Q: What is the target, and where does the binder sit on it?

A: It is an ArsR family transcriptional regulator, possibly just one domain of it. The site consists mainly of helices and their neighboring loops.

Q: Here is the target sequence: MHRKIPLDNQKLFEKIGELSNISKFRIIELTQNKEISITLLAKKANLAFNKCSNYCSELENLNLVMKEKKGKNVFVKSKVNLGKLSSVLNTLSTRL
And here is the starting design, a 94-residue minibinder: SEEEEEELTEEDKEEVKEAIEALEELADALTKELKEEASEETVELFRELAGGLLKAAKEEVKKKKSLKARKQVIKKYMGMIPWLFLLIMAQANQ

This is the structural model for those sequences.
């Protein structure tokens, strides 16, 4: 019996396509080793504050970042380590 | 002049093949990294889903008629496989 891609896998692929957003990846990259307030993160990622906040909430819902309120500010830190991914991508980019 | 009927040269076909191979190598390299840190069940899940992405990429490439369009499809999936890896890693860390 040949396996078809299940409907839930197709929805996952569509979700991954929506997530493959350079700004969302940039948010994960910028928060790798330190907590950054959403205000500063938006500036560093060249995003409007509301867009950055929405991206951070989306990433938090996917367990890719964590958010912590410290006083009046919300800080963001990655929950995933990009080191191994970066090493693989760098190795492959030398062929391109 | 508009390219209304696209015929890929043998060099173009080889270039597409090499780009698909690079996509497969990315998936294989990330599978290897997961084997170092994750359960066999997690590695199998990534392999299955990445395999599905590779199959979808190859099917979508066949629908495109120009070299440029085919390479753009592959580039799209080159972006998606790293995100799948990150999502799998995030789930493994729960």
């Amino acid at each position: 019996m040949h396996r078809k891609i299940p409907l839930d896998n197709q929805k996952l692929f569509e979700k991954i396509g929506e997530l493959s957003n350079i700004s969302k990846f940039r948010i994960i990259e910028l928060t790798q080793n330190k907590e950054i307030s959403i205000t500063l993160l938006a500036k560093k990622a060249n995003l409007a504050f509301n867009k950055c906040s929405n991206y951070c909430s989306e990433l938090e819902n996917l367990n890719l970042v964590m958010k912590e309120k410290k006083g009046k500010n919300v800080f963001v830190k990655s929950k995933v380590n990009l080191g191994k991914l970066s090493s693989v991508l760098n190795t492959l980019s030398t062929r391109l | 002049s508009e390219e209304e009927e696209e015929e890929l040269t043998e060099e173009d076909k080889e270039e597409v093949k090499e780009a698909i191979e690079a996509l497969e190598e990315l998936a294989d390299a990330l599978t290897k990294e997961l084997k170092e840190e994750a359960s066999e069940e997690t590695v199998e899940l990534f392999r299955e889903l990445a395999g599905g992405l590779l199959k979808a990429a190859k099917e979508e490439v066949k629908k495109k008629k120009s070299l440029k369009a085919r390479k753009q499809v592959i580039k799209k999936y080159m972006g998606m496989i790293p995100w799948l890896f990150l999502l799998i890693m995030a789930q493994a860390n729960q």
How should I read your answers?

A: All structures and outcomes here are computed predictions about the interface, and none is measured. Each variant is compared with the template, meaning the best design so far. Substitutions are always in the binder.

Q: I'm deciding whether to order the E25Y variant. Does it bind better or worse than the starting design?

A: Neither; predicted binding is about the same. E25, in binder helix 2, forms a salt bridge with the target's R95, whereas tyrosine rests against the target's T91 and L92. The new packing may offset the lost charge pair. The template keeps E25.

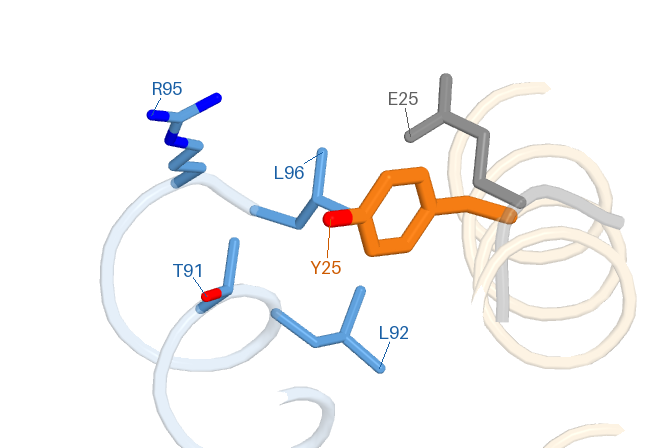
E25Y near the target's T91, L92 and R95, with the old side chain gray, the new one orange and target residues blue. These views use one predicted model apiece and draw its polar contacts as dashes; the text counts only contacts that most of the models share.

Q: Does M80K give better affinity than the template has?

A: Yes, better predicted affinity. In helix 4, M80 touches the target's F13, I16 and G17, while lysine touches only I16. Its long aliphatic stem can pack while its charge stays in water, but the contacts don't explain the gain. M80K enters the template.

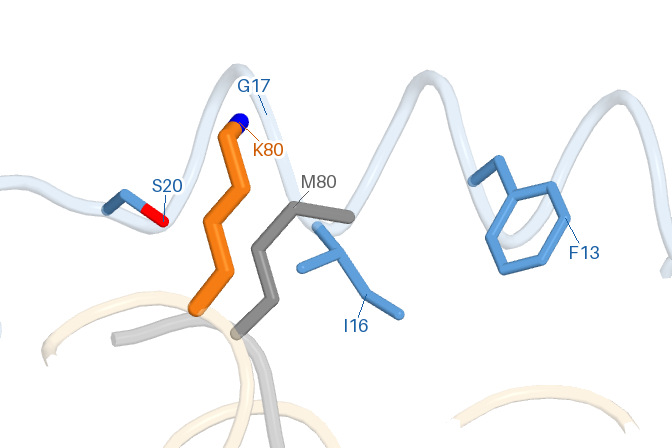
M80K with the target's F13, I16, G17 and S20.

Q: Are L86M and Q91N together harmful or helpful to the complex?

A: Harmful, as modelled. Both are in helix 4. L86 contacts the target's L82 and L85, and methionine adds F25, I28 and V80. N91 retains the glutamine's contact with target I5 and gains a hydrogen bond to the backbone of target L62, while binder Q94 loses target N63. More contacts evidently need not mean a better fit. Neither substitution can be blamed alone, and neither is kept.

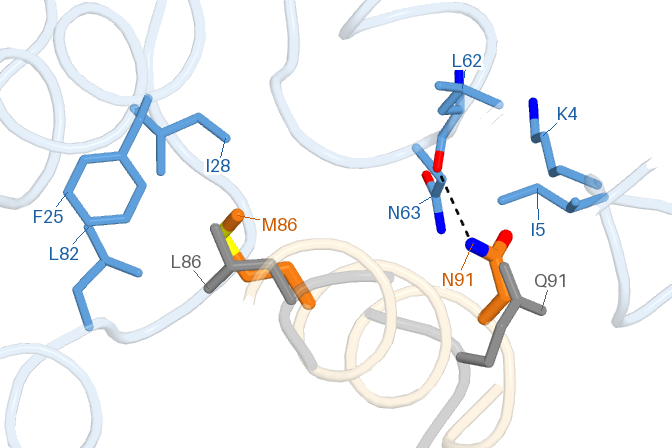
L86M and Q91N with target residues including I5, F25, I28, L62 and L82.

Q: What is your best estimate for E33F with W83D: does it strengthen, weaken or preserve binding?

A: It weakens binding greatly, by this estimate, and the variant cannot be placed reliably on the target. In the template, E33 of helix 2 pairs with the target's K84 and touches V88. W83 of helix 4 lies among the target's L19, K24, F25, I28 and L64, hydrogen-bonding to the L19 backbone. Losing a salt bridge and putting a charge in a greasy pocket could both contribute.

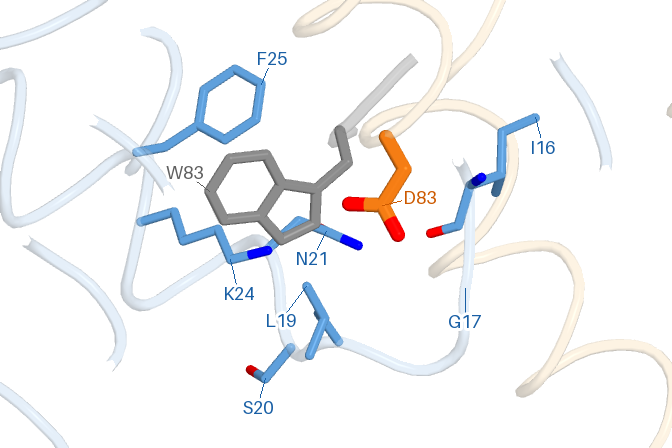
W83D with target residues including L19, K24 and F25.

Q: How would you describe the impact of W83A alone?

A: Negative, most likely. Alanine reaches only the target's I16 and L19, giving up the rest of the tryptophan's pocket and its hydrogen bond. Binder L86 and L87 pick up nearby contacts, but these apparently cannot replace the large ring. W83 stays.

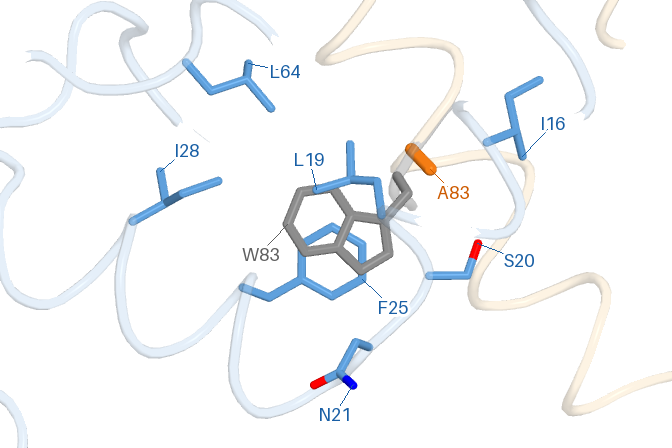
W83A with target residues including I16, L19, F25 and I28.

Q: Would the P82A variant bind better or worse than the template?

A: Better; predicted binding improves. Proline and alanine both touch the target's L85, so no new contact at this position accounts for it. Proline lacks the backbone NH needed for a helical hydrogen bond, and alanine may let helix 4 settle more comfortably. P82A is carried forward.

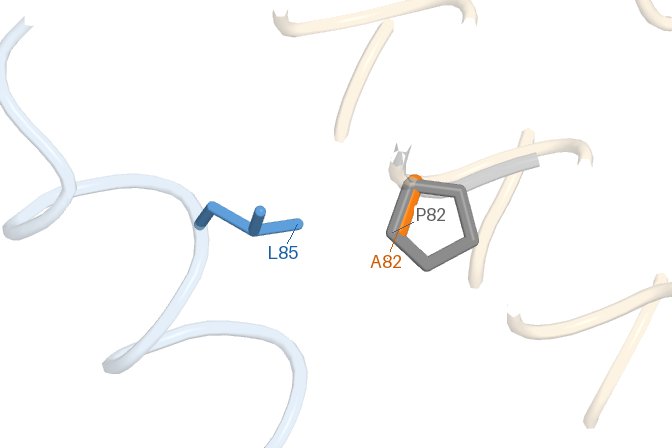
P82A beside the target's L85.

Q: Does combining A22L and E48V improve affinity?

A: Yes, the computed affinity is better. In helix 2, A22 touches the target's R95 and L96, whereas leucine lies against L92 and L96, a good hydrophobic match. In helix 3, E48 touches target I5, and valine has no consistent partner. The leucine is a plausible source of the gain, but the pair does not separate their effects. Both join the template.

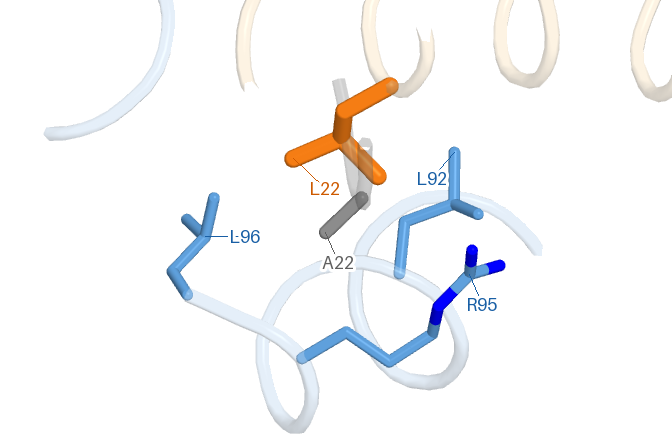
A22L with the target's L92, R95 and L96.

Q: Is L86M paired with L87Y harmful or helpful?

A: Very harmful in the prediction. Methionine keeps the target partners L86 has in this template: F25, L82 and L85. L87, also in helix 4, contacts the target's L62 and L64, but tyrosine holds only L62. The ring may fit poorly there, though L86M also appears in an earlier unfavorable pair and could share the blame. Both leucines stay.

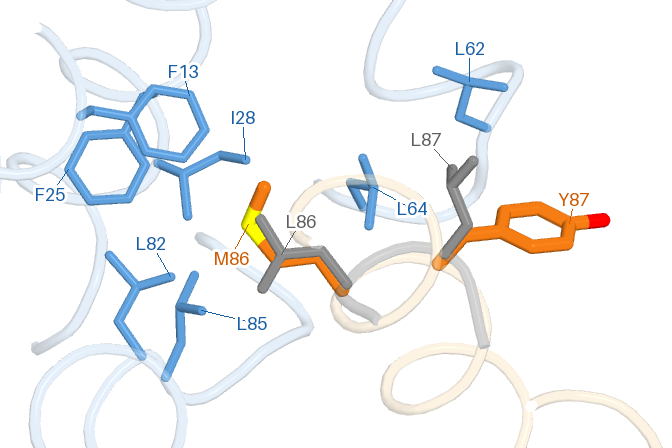
L86M and L87Y with target residues including F25, L62, L64 and L85.

Q: On the present template, does W83A strengthen, weaken or preserve binding?

A: It weakens it sharply, by this estimate. W83 now hydrogen-bonds to the target's N21 and contacts L19, K24, F25, I28, L59 and L64. Alanine again manages only I16 and L19, and binder L87 trades target L64 for K15, I16 and L19. The tryptophan seems to hold its neighbors in place as well as fill the pocket.

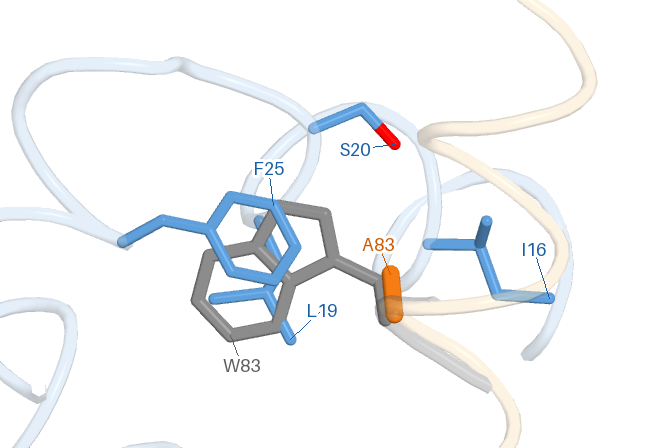
W83A near the target's I16, L19 and F25, with the old binder laid onto the new pose.

Q: What is the impact of F85L together with A90L?

A: Strongly negative, most likely, with no dependable binding arrangement predicted. In the template's helix 4, F85 covers the target's K84 and L85, while A90 sits against target N63 and makes a backbone hydrogen bond to it. Leucine could leave a gap at the first position or crowd the second. The pair is dropped.

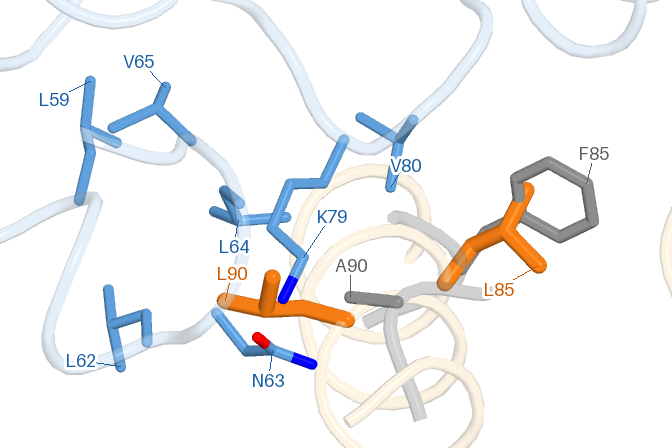
A90L and F85L near the target's L62, N63, L64 and V80, with the variant laid onto the earlier design's pose.

Q: Should I expect a variant with L26R and E37K to bind better or worse?

A: Much worse; the prediction finds no convincing placement on the target. In the template's helix 2, L26 touches the target's L92 and E37 forms a salt bridge with target K84. Arginine brings charge to a hydrophobic contact, and lysine would face another positive charge. Either could be damaging, and neither is adopted.

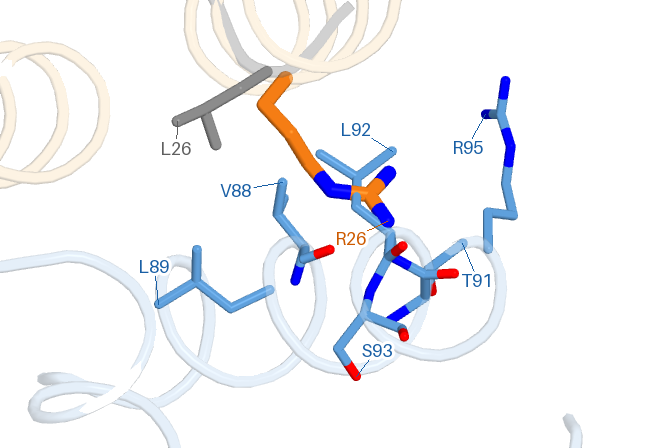
L26R near the target's V88, L89 and L92, with the variant laid onto the earlier design's pose.

Q: Does M89Y give better affinity?

A: No, far poorer predicted affinity. M89, in helix 4, only grazes the target's V80 and K84. Tyrosine packs against V80, but binder E37 and F85 both lose their packing with target K84, despite some gains elsewhere. The rigid ring may disturb that corner of the interface. M89 remains.

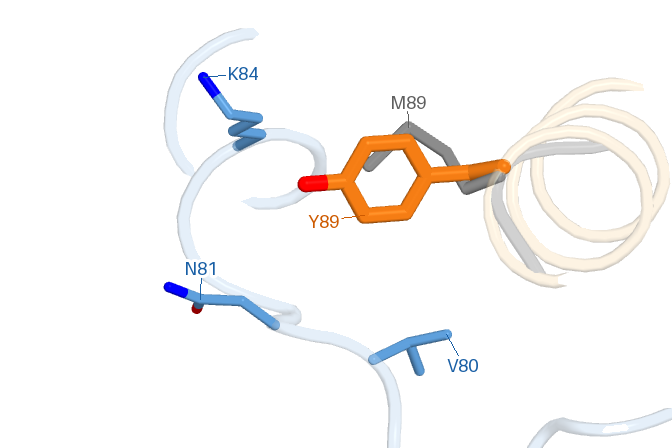
M89Y near the target's V80, N81 and K84, with the old binder laid onto the new pose.

Q: Is L87I harmful or helpful?

A: Helpful, according to the prediction. Isoleucine has the same target partners as leucine, L62 and L64. It is equal in size but branches closer to the backbone, so it may fit them more snugly, although the contacts show no difference. L87I goes into the template.

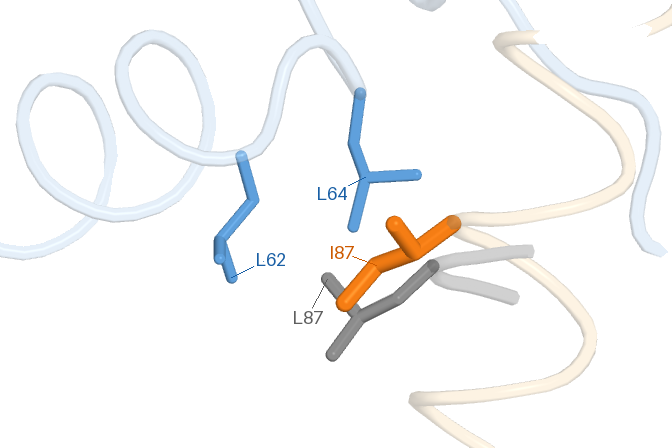
L87I with the target's L62 and L64.

Q: Does L22I with Q91E strengthen, weaken or preserve binding?

A: It weakens it, by this estimate. L22 now spans the target's L92, R95 and L96, while isoleucine reaches only L96. Glutamine and glutamate at 91 both just brush target N63. Lost packing at 22 is one possible cause, but the added charge cannot be excluded. The template is unchanged.

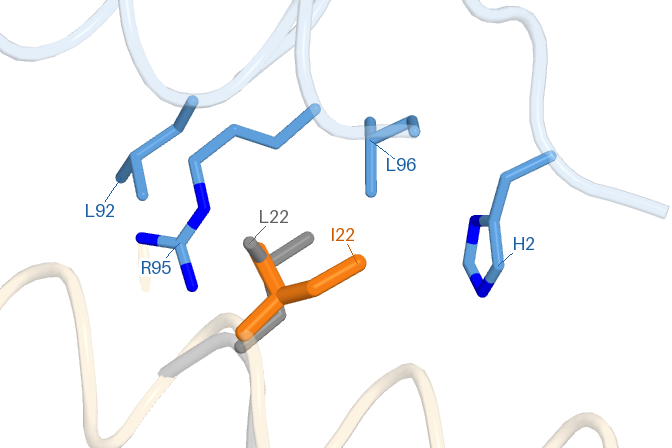
L22I with the target's H2, L92, R95 and L96.

Q: How would you describe the impact of G79L?

A: Strongly negative, most likely. G79, in helix 4, makes a backbone-to-backbone hydrogen bond with the target's I16. Leucine loses it and only skims the target's S20 and N21. The binder shifts, and its K75 loses both a hydrogen bond to the backbone of target E14 and contact with target K15. Such a close approach probably leaves little room for a side chain, so glycine stays.

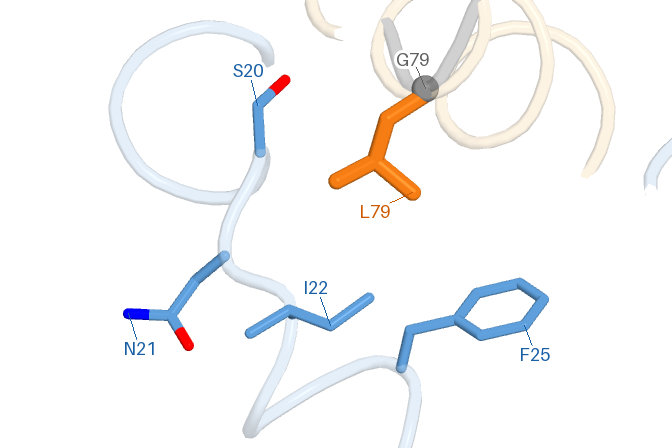
G79L near the target's S20, N21 and F25, with the old binder laid onto the new pose.

Q: With I87 in place, would W83A bind better or worse?

A: Much worse; predicted binding drops steeply. The hydrogen bond to target N21 and the broad pocket packing give way to a contact with target L19 alone. The binder moves, and its K75 lets go of the target's E14, K15 and I16. This supports W83 as an anchor, and it is retained.

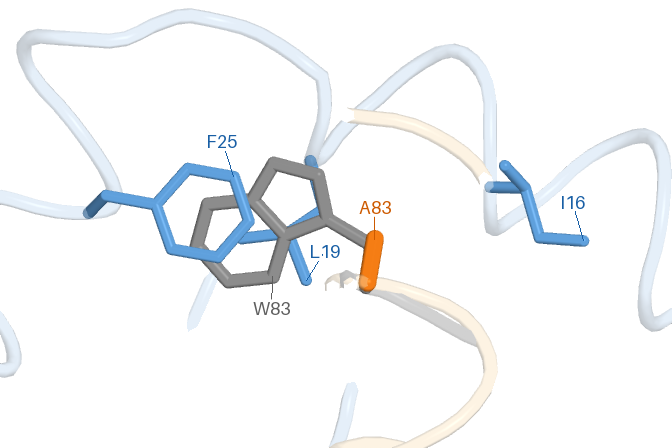
W83A near the target's I16, L19 and F25, with the old binder laid onto the new pose.

Q: Does G52Q improve affinity?

A: No, about equal predicted affinity. Neither residue at this helix 3 position has a steady target contact, which probably explains the tolerance. Binder K75 loses its hydrogen bond to target E14 with little apparent cost. The template keeps G52.

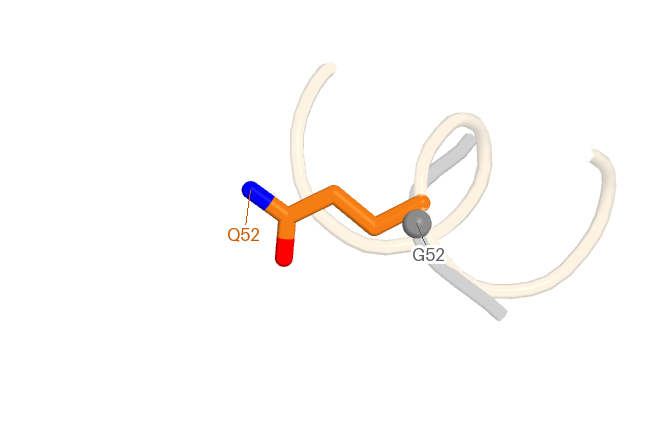
G52Q, with no target residue close enough to be drawn.

Q: Are L22I and G79L together harmful or helpful?

A: Very harmful, as computed. Here isoleucine keeps the leucine's target partners, L92, R95 and L96, but L79 touches target S20 in place of the glycine's backbone bond to I16. The binder shifts: its L30 and E33 leave target V88, and its E36 loses a salt bridge to target K84. G79L is similarly damaging alone, so it probably suffices to explain this. Neither is kept.

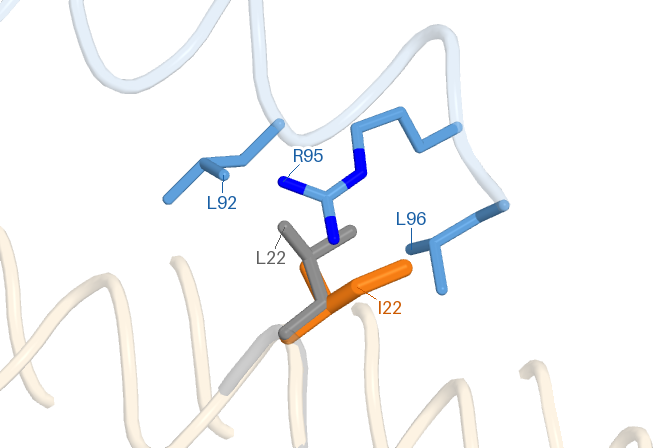
L22I near the target's L92, R95 and L96, with the old binder laid onto the new pose.

Q: What is your estimate for L22P?

A: It weakens binding, by this estimate. Of the leucine's target partners, proline keeps L96 and loses L92 and R95. It has less reach and may also strain helix 2. L22 stays.

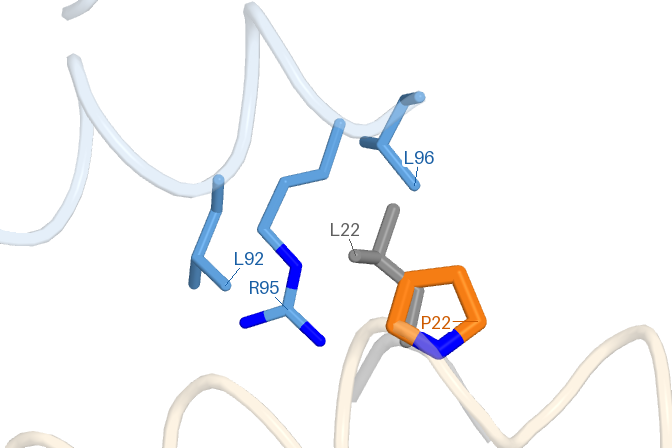
L22P with the target's L92, R95 and L96.

Q: Which design comes out best overall?

A: The template carrying A22L, E48V, M80K, P82A and L87I. It is predicted to bind far better than the start, and its interface is modelled with confidence.

Its sequence is: SEEEEEELTEEDKEEVKEAIELLEELADALTKELKEEASEETVELFRVLAGGLLKAAKEEVKKKKSLKARKQVIKKYMGKIAWLFLIIMAQANQ

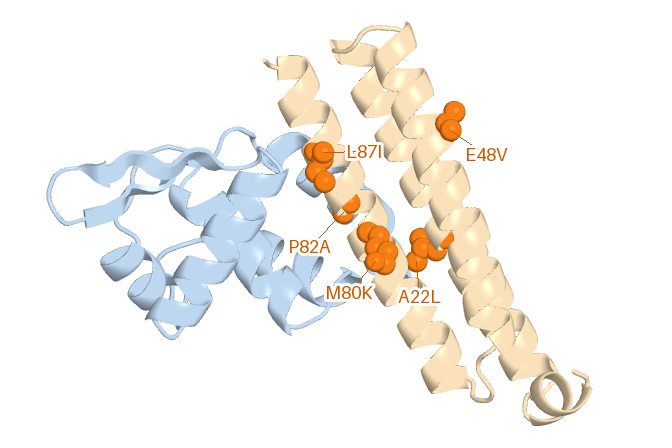
The final complex, with the target pale blue, the binder pale orange and side chains that differ from the start as orange spheres.

Q: What does this target want from a binder?

A: The predictions favor a hydrophobic interface built on binder helices 2 and 4. The clearest preferences are for tryptophan at 83, filling the pocket around the target's F25, I28, L59 and L64, and glycine at 79, allowing a close backbone approach to target I16. Nearby, they favor lysine over methionine at 80, alanine over proline at 82, and isoleucine at 87 against the target's L62 and L64. Binder F85 and L86 cover target L85, though their individual importance is unresolved.

Along helix 2, the best design has leucines at 22, 26 and 30 facing the target's L96, L92 and V88, and glutamates at 33, 36 and 37 around target K84. Position 25 accepts glutamate or tyrosine.

The predictions argue against shrinking W83, adding bulk at 79, and using tyrosine at 89 or proline at 22. Paired substitutions also suggest, less firmly, avoiding charge in the hydrophobic contacts, removal of the acids facing target K84, and larger side chains at 87 or 90.